# Substitutions in a minibinder against a bacterial LUD domain-containing protein

The target was a bacterial LUD domain-containing protein, and the sequence used may represent a single domain of it. Its binding site comprised an exposed β-strand, the helices around it and a helical segment near the N-terminus.

Target sequence: MSKFWSKIFRKKTALKENIDEEERGPHMPPKELPIEQSFAQKFTACGGKFVYCEKIQDAKDAFNSIIKQYPSEIRELFCLDPILAQKLDVGITLTKTNLNAKAMLCSCESIVAYDGSIVVCERQLGSNKLADLPETLIVIAGTRQFSQTVSEGLKSIKNRYSDNIPLNITSIKQFKPDVISDENYLNYGSSVKEVYLLLLEDFS

Starting minibinder, 78 residues: MRRRRPRRIIIFMIAGETFALVGDELYRLRSERRGDEVTVTLFDPDGRPVARATVPDGAPFAQLIRALARHFRPPRRR

Structure prediction before any mutation:
């Protein structure tokens, strides 16, 4: 692993550049982007960390790079989805109960292009409150999970699980920013997470 | 061997920077819009270009990856 990895994963300069948003405003709307690019821009503008993985091996390599950046060895990975962990060849001991683990691996129900958010439910969270889960979420998503809006994402969940709609549907949209302002403090309380989204082509 | 396997490229967008991981080496990605097209260049740590591709503005990541991999020239070994 090159020395650049530690600088990249801990660098905060990009969120300052996101503060330098275009001065176009509503009178000069930006050109509409395809859903992939729209999501990536919104997600990273909200402080998310985006990774595009063409193949499953790329997702394995990205996952390992993320895990190795932490100063101390991660001994347990919070994960309620052992099949997902198996697909990534995770070598770290899994836990379904240790909420003090440094990181969590999960799937999602939808990734929303309009606001860069990720929709999860009890299928990802189990019986846990999002605020009580590990500070770092490593979310695996496939390119078929895009929605334009949160309403579309919710509709897709209802259609997918029509006989047993999952509980605890939650939109994750406020990620660990460089600066938490006084205005945003109450909204960020116990639910602010560092979020990596690994977008995997053809993930099923 | 008749053909080399396509190089695997992983795109990272973190902290306002865009990088490409190719094998075990990390390259900085820069883009330049020219009308309806975007020219994308990968740079090694010394600032030398190692790949350049032009794709339509807003092209899917998969199209960008394939174009960069086709033109990738790794730095000379020391």

All structures and effects on binding were computed, and none was measured experimentally.

In the starting model, the binder's first strand paired with the target strand, with backbone hydrogen bonds from binder I11 to target Y52 and from binder M13 to target F50. The binder's helix lay against target Y52 and its neighbors, while its second and third strands met the target's N-terminal helix. Each mutant was made from the current lead, meaning the best design up to that point, and compared with it.

## The binder helix at target Y52

The first mutant carried I65Q, replacing a helix isoleucine that rested against target Y52. The modelled interaction became much weaker, and the starting design remained the lead. The mutant could not be placed reliably on the target. A polar amide was probably a poor substitute for a hydrocarbon beside the tyrosine ring.

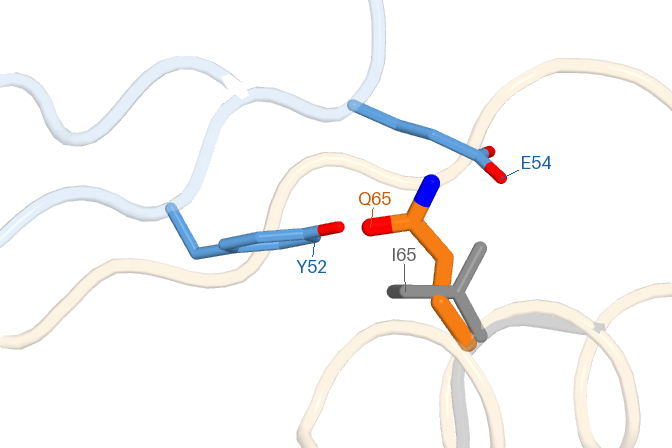
Binder I65Q near target Y52 and E54, overlaid on the earlier pose, with the old side chain in gray, the new one in orange and target residues in blue. These views use one predicted model apiece and draw its polar contacts as dashes; some don't hold up in repeat predictions, and the text doesn't count them.

I65V shortened the same Y52-facing side chain by one carbon. This strengthened the modelled interaction, and the mutant became the current lead. Valine kept the contact with Y52, suggesting that a smaller nonpolar group fitted the space more comfortably. A close approach between like charges, binder E17 and target E17, also disappeared and may have contributed.

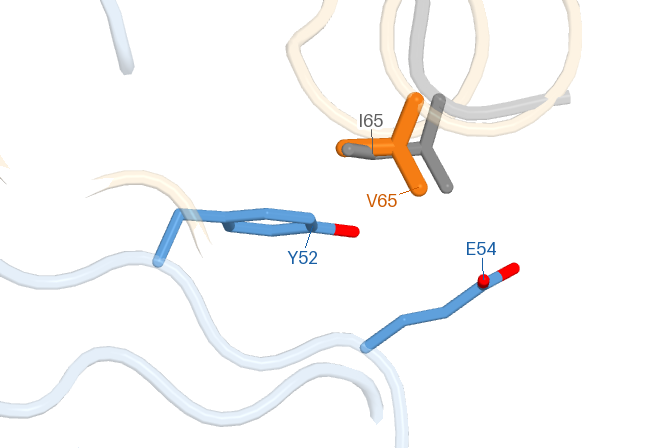
Binder I65V beside target Y52 and E54.

## The third strand and the target's N-terminal helix

L26M and S31E were introduced together in the binder's third strand. L26 had touched target W5 and I8, whereas S31 had no persistent partner. The modelled interaction grew stronger, and both substitutions were carried forward. M26 lay against target F4 and W5, and E31 stayed clear of the target. Flexible methionine may have adapted well to the two aromatic rings, but neither substitution was tested alone, so the gain could not be assigned.

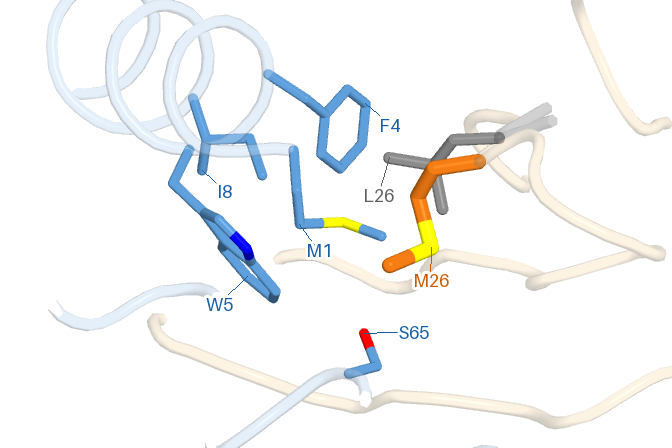
Binder L26M with target M1, F4, W5, I8 and S65.

## Charged, aromatic and outlying positions

The next mutant combined R8M with F61Y. Binder R8, in a loop, had touched target Q57 and formed salt bridges with D58 and D61. Binder F61, in the helix, had nestled among target E36, A40, F50 and Y52, with a backbone hydrogen bond to E36. The predicted interaction was far weaker, and the pair was discarded. No dependable binding arrangement emerged. Loss of the positive charge, an added hydroxyl in a close-fitting pocket, or both could have been responsible.

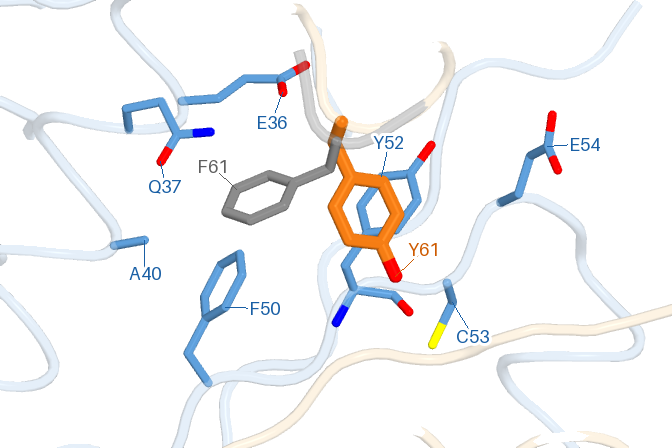
Binder F61Y overlaid on the earlier pose, among target E36, Q37, A40, F50, Y52, C53 and E54.

D24S altered a binder loop residue that made no lasting contact with the target. The modelled interaction was essentially unchanged, and the current lead stood. Serine also had no partner, consistent with a position outside the interface.

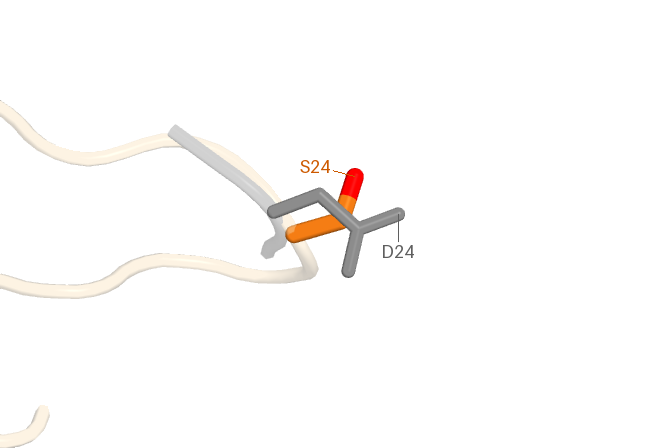
Binder D24S, with no target residue near enough to be drawn.

R8E reversed the charge of the binder arginine that had bridged target D58 and D61. This single substitution greatly weakened the modelled interaction and was not kept. The binder's position on the target became uncertain. Glutamate would have exchanged two attractions for repulsion from the aspartates, which pointed to a need for positive charge here.

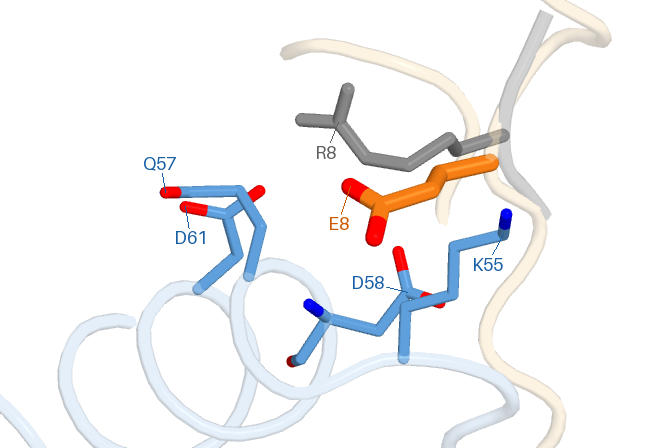
Binder R8E overlaid on the earlier pose, near target K55, Q57, D58 and D61.

## Positions around the strand pairing

I11V, in the binder's first strand, was paired with A62G, in its helix. Both original residues had formed hydrogen bonds to target Y52 through their backbones. The modelled interaction weakened, so neither substitution was retained. Both bonds survived, although the binder shifted on the target. Smaller side chains may have loosened the packing, and glycine may have made the helix less stable, but the two effects were not separated.

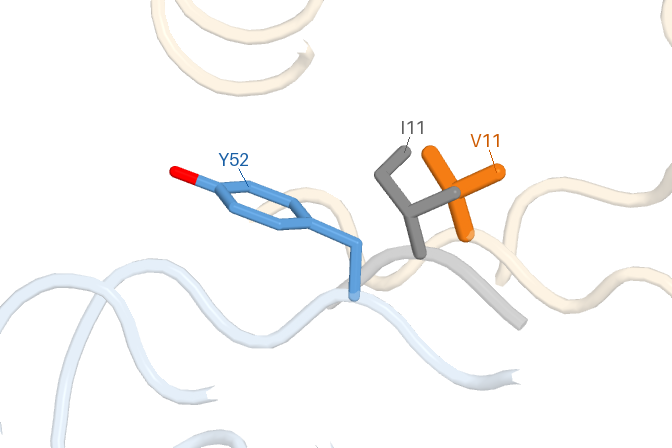
Binder I11V next to target Y52.

Another double mutant, F61M with A62E, changed adjacent helix residues. Binder F61 had filled the pocket lined by target E36, A40, F50 and Y52, and binder A62 had supplied a backbone bond to Y52. A much weaker predicted interaction resulted, leaving the current lead in place. The model found no convincing placement for this mutant. Methionine lacked the flat ring, while glutamate brought bulk and negative charge near target E54 and E201. Either could have disrupted the interface.

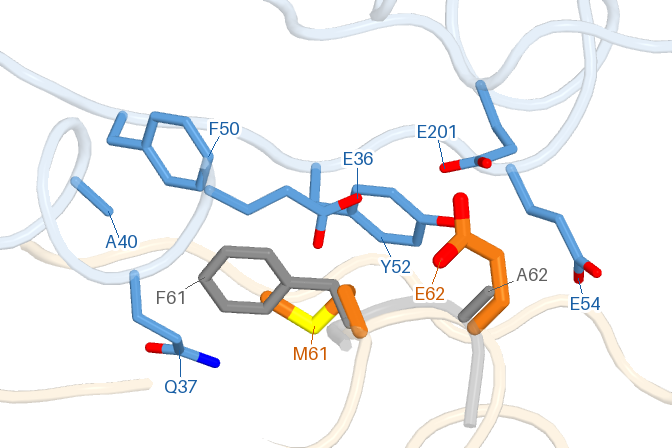
Binder F61M and A62E overlaid on the earlier pose, with target E36, Q37, A40, F50, Y52, E54 and E201.

## The interface margins

E17S removed a charge from the binder's second strand. This glutamate had formed a salt bridge with target K11 in the starting design, but had no consistent partner in the current lead. The modelled interaction became weaker, and E17 was retained. Serine made no regular contact either, and the binder settled in a different position. The contacts did not explain the loss.

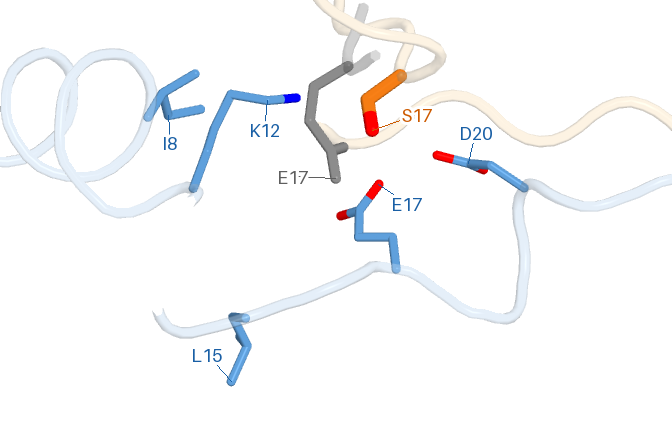
Binder E17S near target I8, K12, L15, E17 and D20.

P45E replaced a binder loop proline that lay away from the target. The predicted interaction stayed about the same, and the substitution was not adopted. Glutamate gained no partner. Elsewhere, binder M13 lost contact with target T44, apparently at little cost.

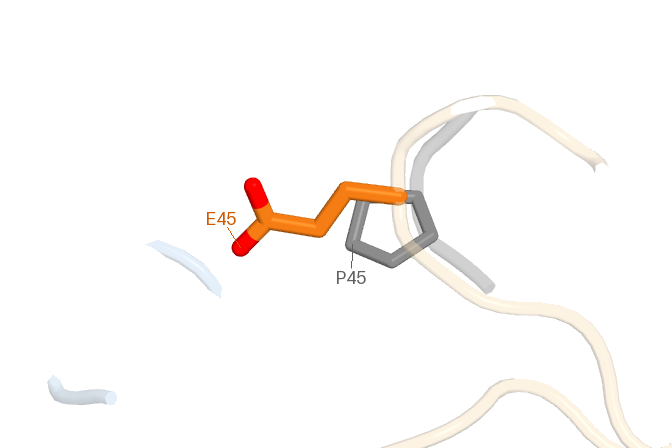
Binder P45E, with no target residue within drawing range.

F19L, in the binder's second strand, removed a ring that had touched target F4 and I8. There was no appreciable change in the modelled interaction, and the current lead was kept. Leucine reached only I8, suggesting that an aliphatic side chain sufficed and that the contact with F4 added little.

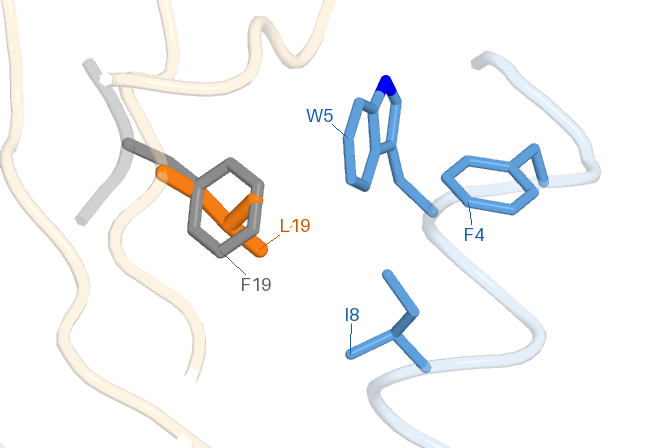
Binder F19L facing target F4, W5 and I8.

## The first strand, its adjoining loop and the helix

I10Y enlarged a residue in the binder's first strand that had leaned on target D58. The modelled interaction weakened sharply, and the mutant was set aside. Its binding geometry could not be predicted with confidence. Tyrosine was probably too bulky for the space between the paired strands and the target helix bearing D58.

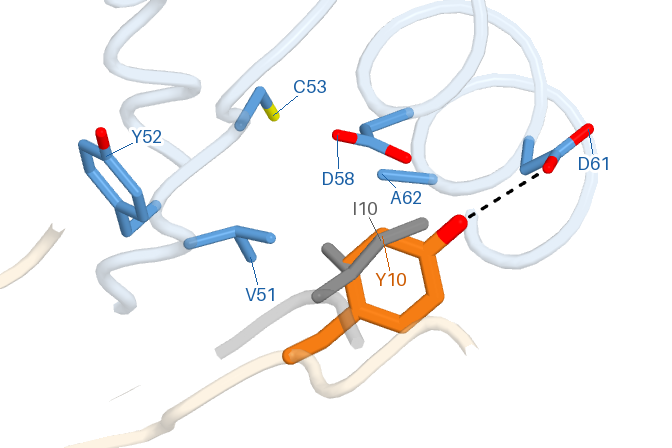
Binder I10Y with target V51, Y52, C53, D58, D61 and A62.

V65N put an amide in place of the binder valine that contacted target Y52. The result was a far weaker modelled interaction, and valine stayed. Asparagine still touched Y52 and added a hydrogen bond to target E54, but the binder moved and its M13 lost target T44. Together with I65Q, this suggested that the position needed a nonpolar side chain, for which a new hydrogen bond did not compensate.

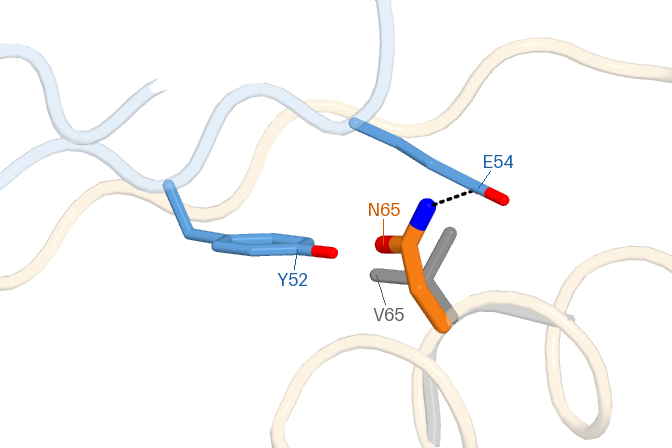
Binder V65N near target Y52 and E54, with the earlier binder overlaid on the new pose.

G16F added a large ring to a binder loop glycine that had no sustained target contact. The predicted interaction was weaker, so glycine was kept. Phenylalanine reached target A45, while binder M13 lost target T44. That loss had been tolerated in P45E, so a likelier cause was strain in a turn suited to glycine's flexible backbone.

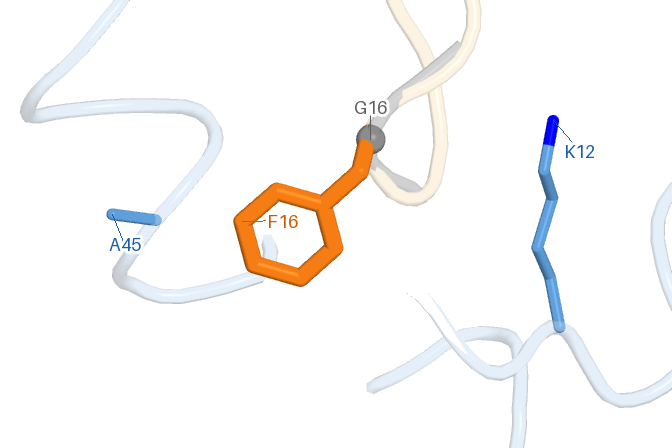
Binder G16F near target K12 and A45.

F61S removed the binder ring that had sat among target E36, A40, F50 and Y52. The modelled interaction became much weaker, and the substitution was rejected. Serine hydrogen-bonded to E36 and touched Y52, but no longer reached A40 or F50. The binder shifted, separating its M13 from target T44, its M26 from target W5 and its A59 backbone from target Q37. Losses across so wide an area suggested that the ring anchored the whole arrangement.

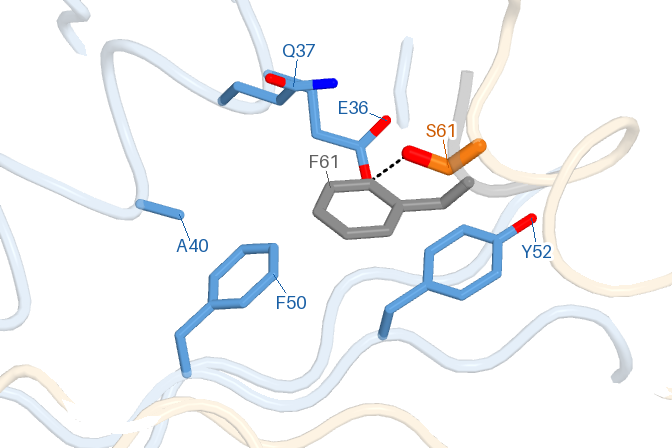
Binder F61S with target E36, Q37, A40, F50 and Y52.

## The final design

The best design carried I65V, L26M and S31E. Its interface was predicted with confidence, and its modelled interaction was much stronger than that of the starting design.

Final sequence: MRRRRPRRIIIFMIAGETFALVGDEMYRLREERRGDEVTVTLFDPDGRPVARATVPDGAPFAQLVRALARHFRPPRRR

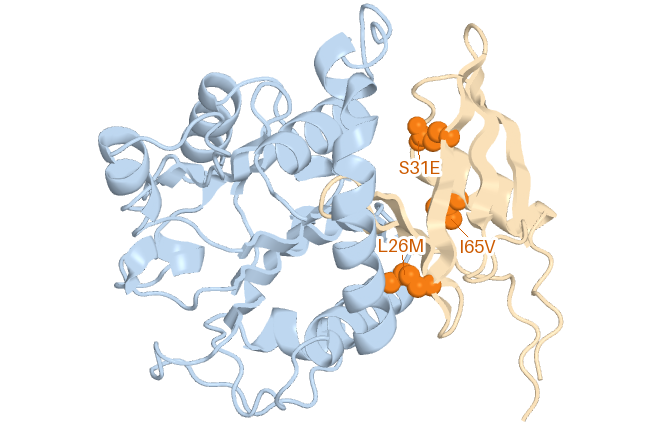
The final complex, with the target in pale blue, the binder in pale orange and side chains that differ from the start as orange spheres.

## What the target favors in a binder

The predictions favored a binder that paired with the target strand through the backbones of I11 and M13, with its helix seated against target Y52. In that helix, they favored phenylalanine at position 61, filling the pocket formed by target E36, A40, F50 and Y52, and a compact nonpolar residue at 65, where valine outperformed isoleucine. Arginine was favored at binder position 8, opposite target D58 and D61, and isoleucine over tyrosine at 10. Binder R66 formed a further salt bridge to target E54, but was not varied.

The target's F4, W5 and I8 were met by hydrophobic side chains: phenylalanine or leucine at binder position 19, and methionine at 26, which was tested only alongside S31E. Binder loop positions 24 and 45 tolerated the substitutions tried.

The predictions disfavored amides at binder position 65, a small polar residue at 61, negative charge at 8, bulky rings at 10 or 16, serine at 17, and shrinking 11 and 62 together. New hydrogen bonds at 61 and 65 did not make up for the nonpolar side chains they replaced.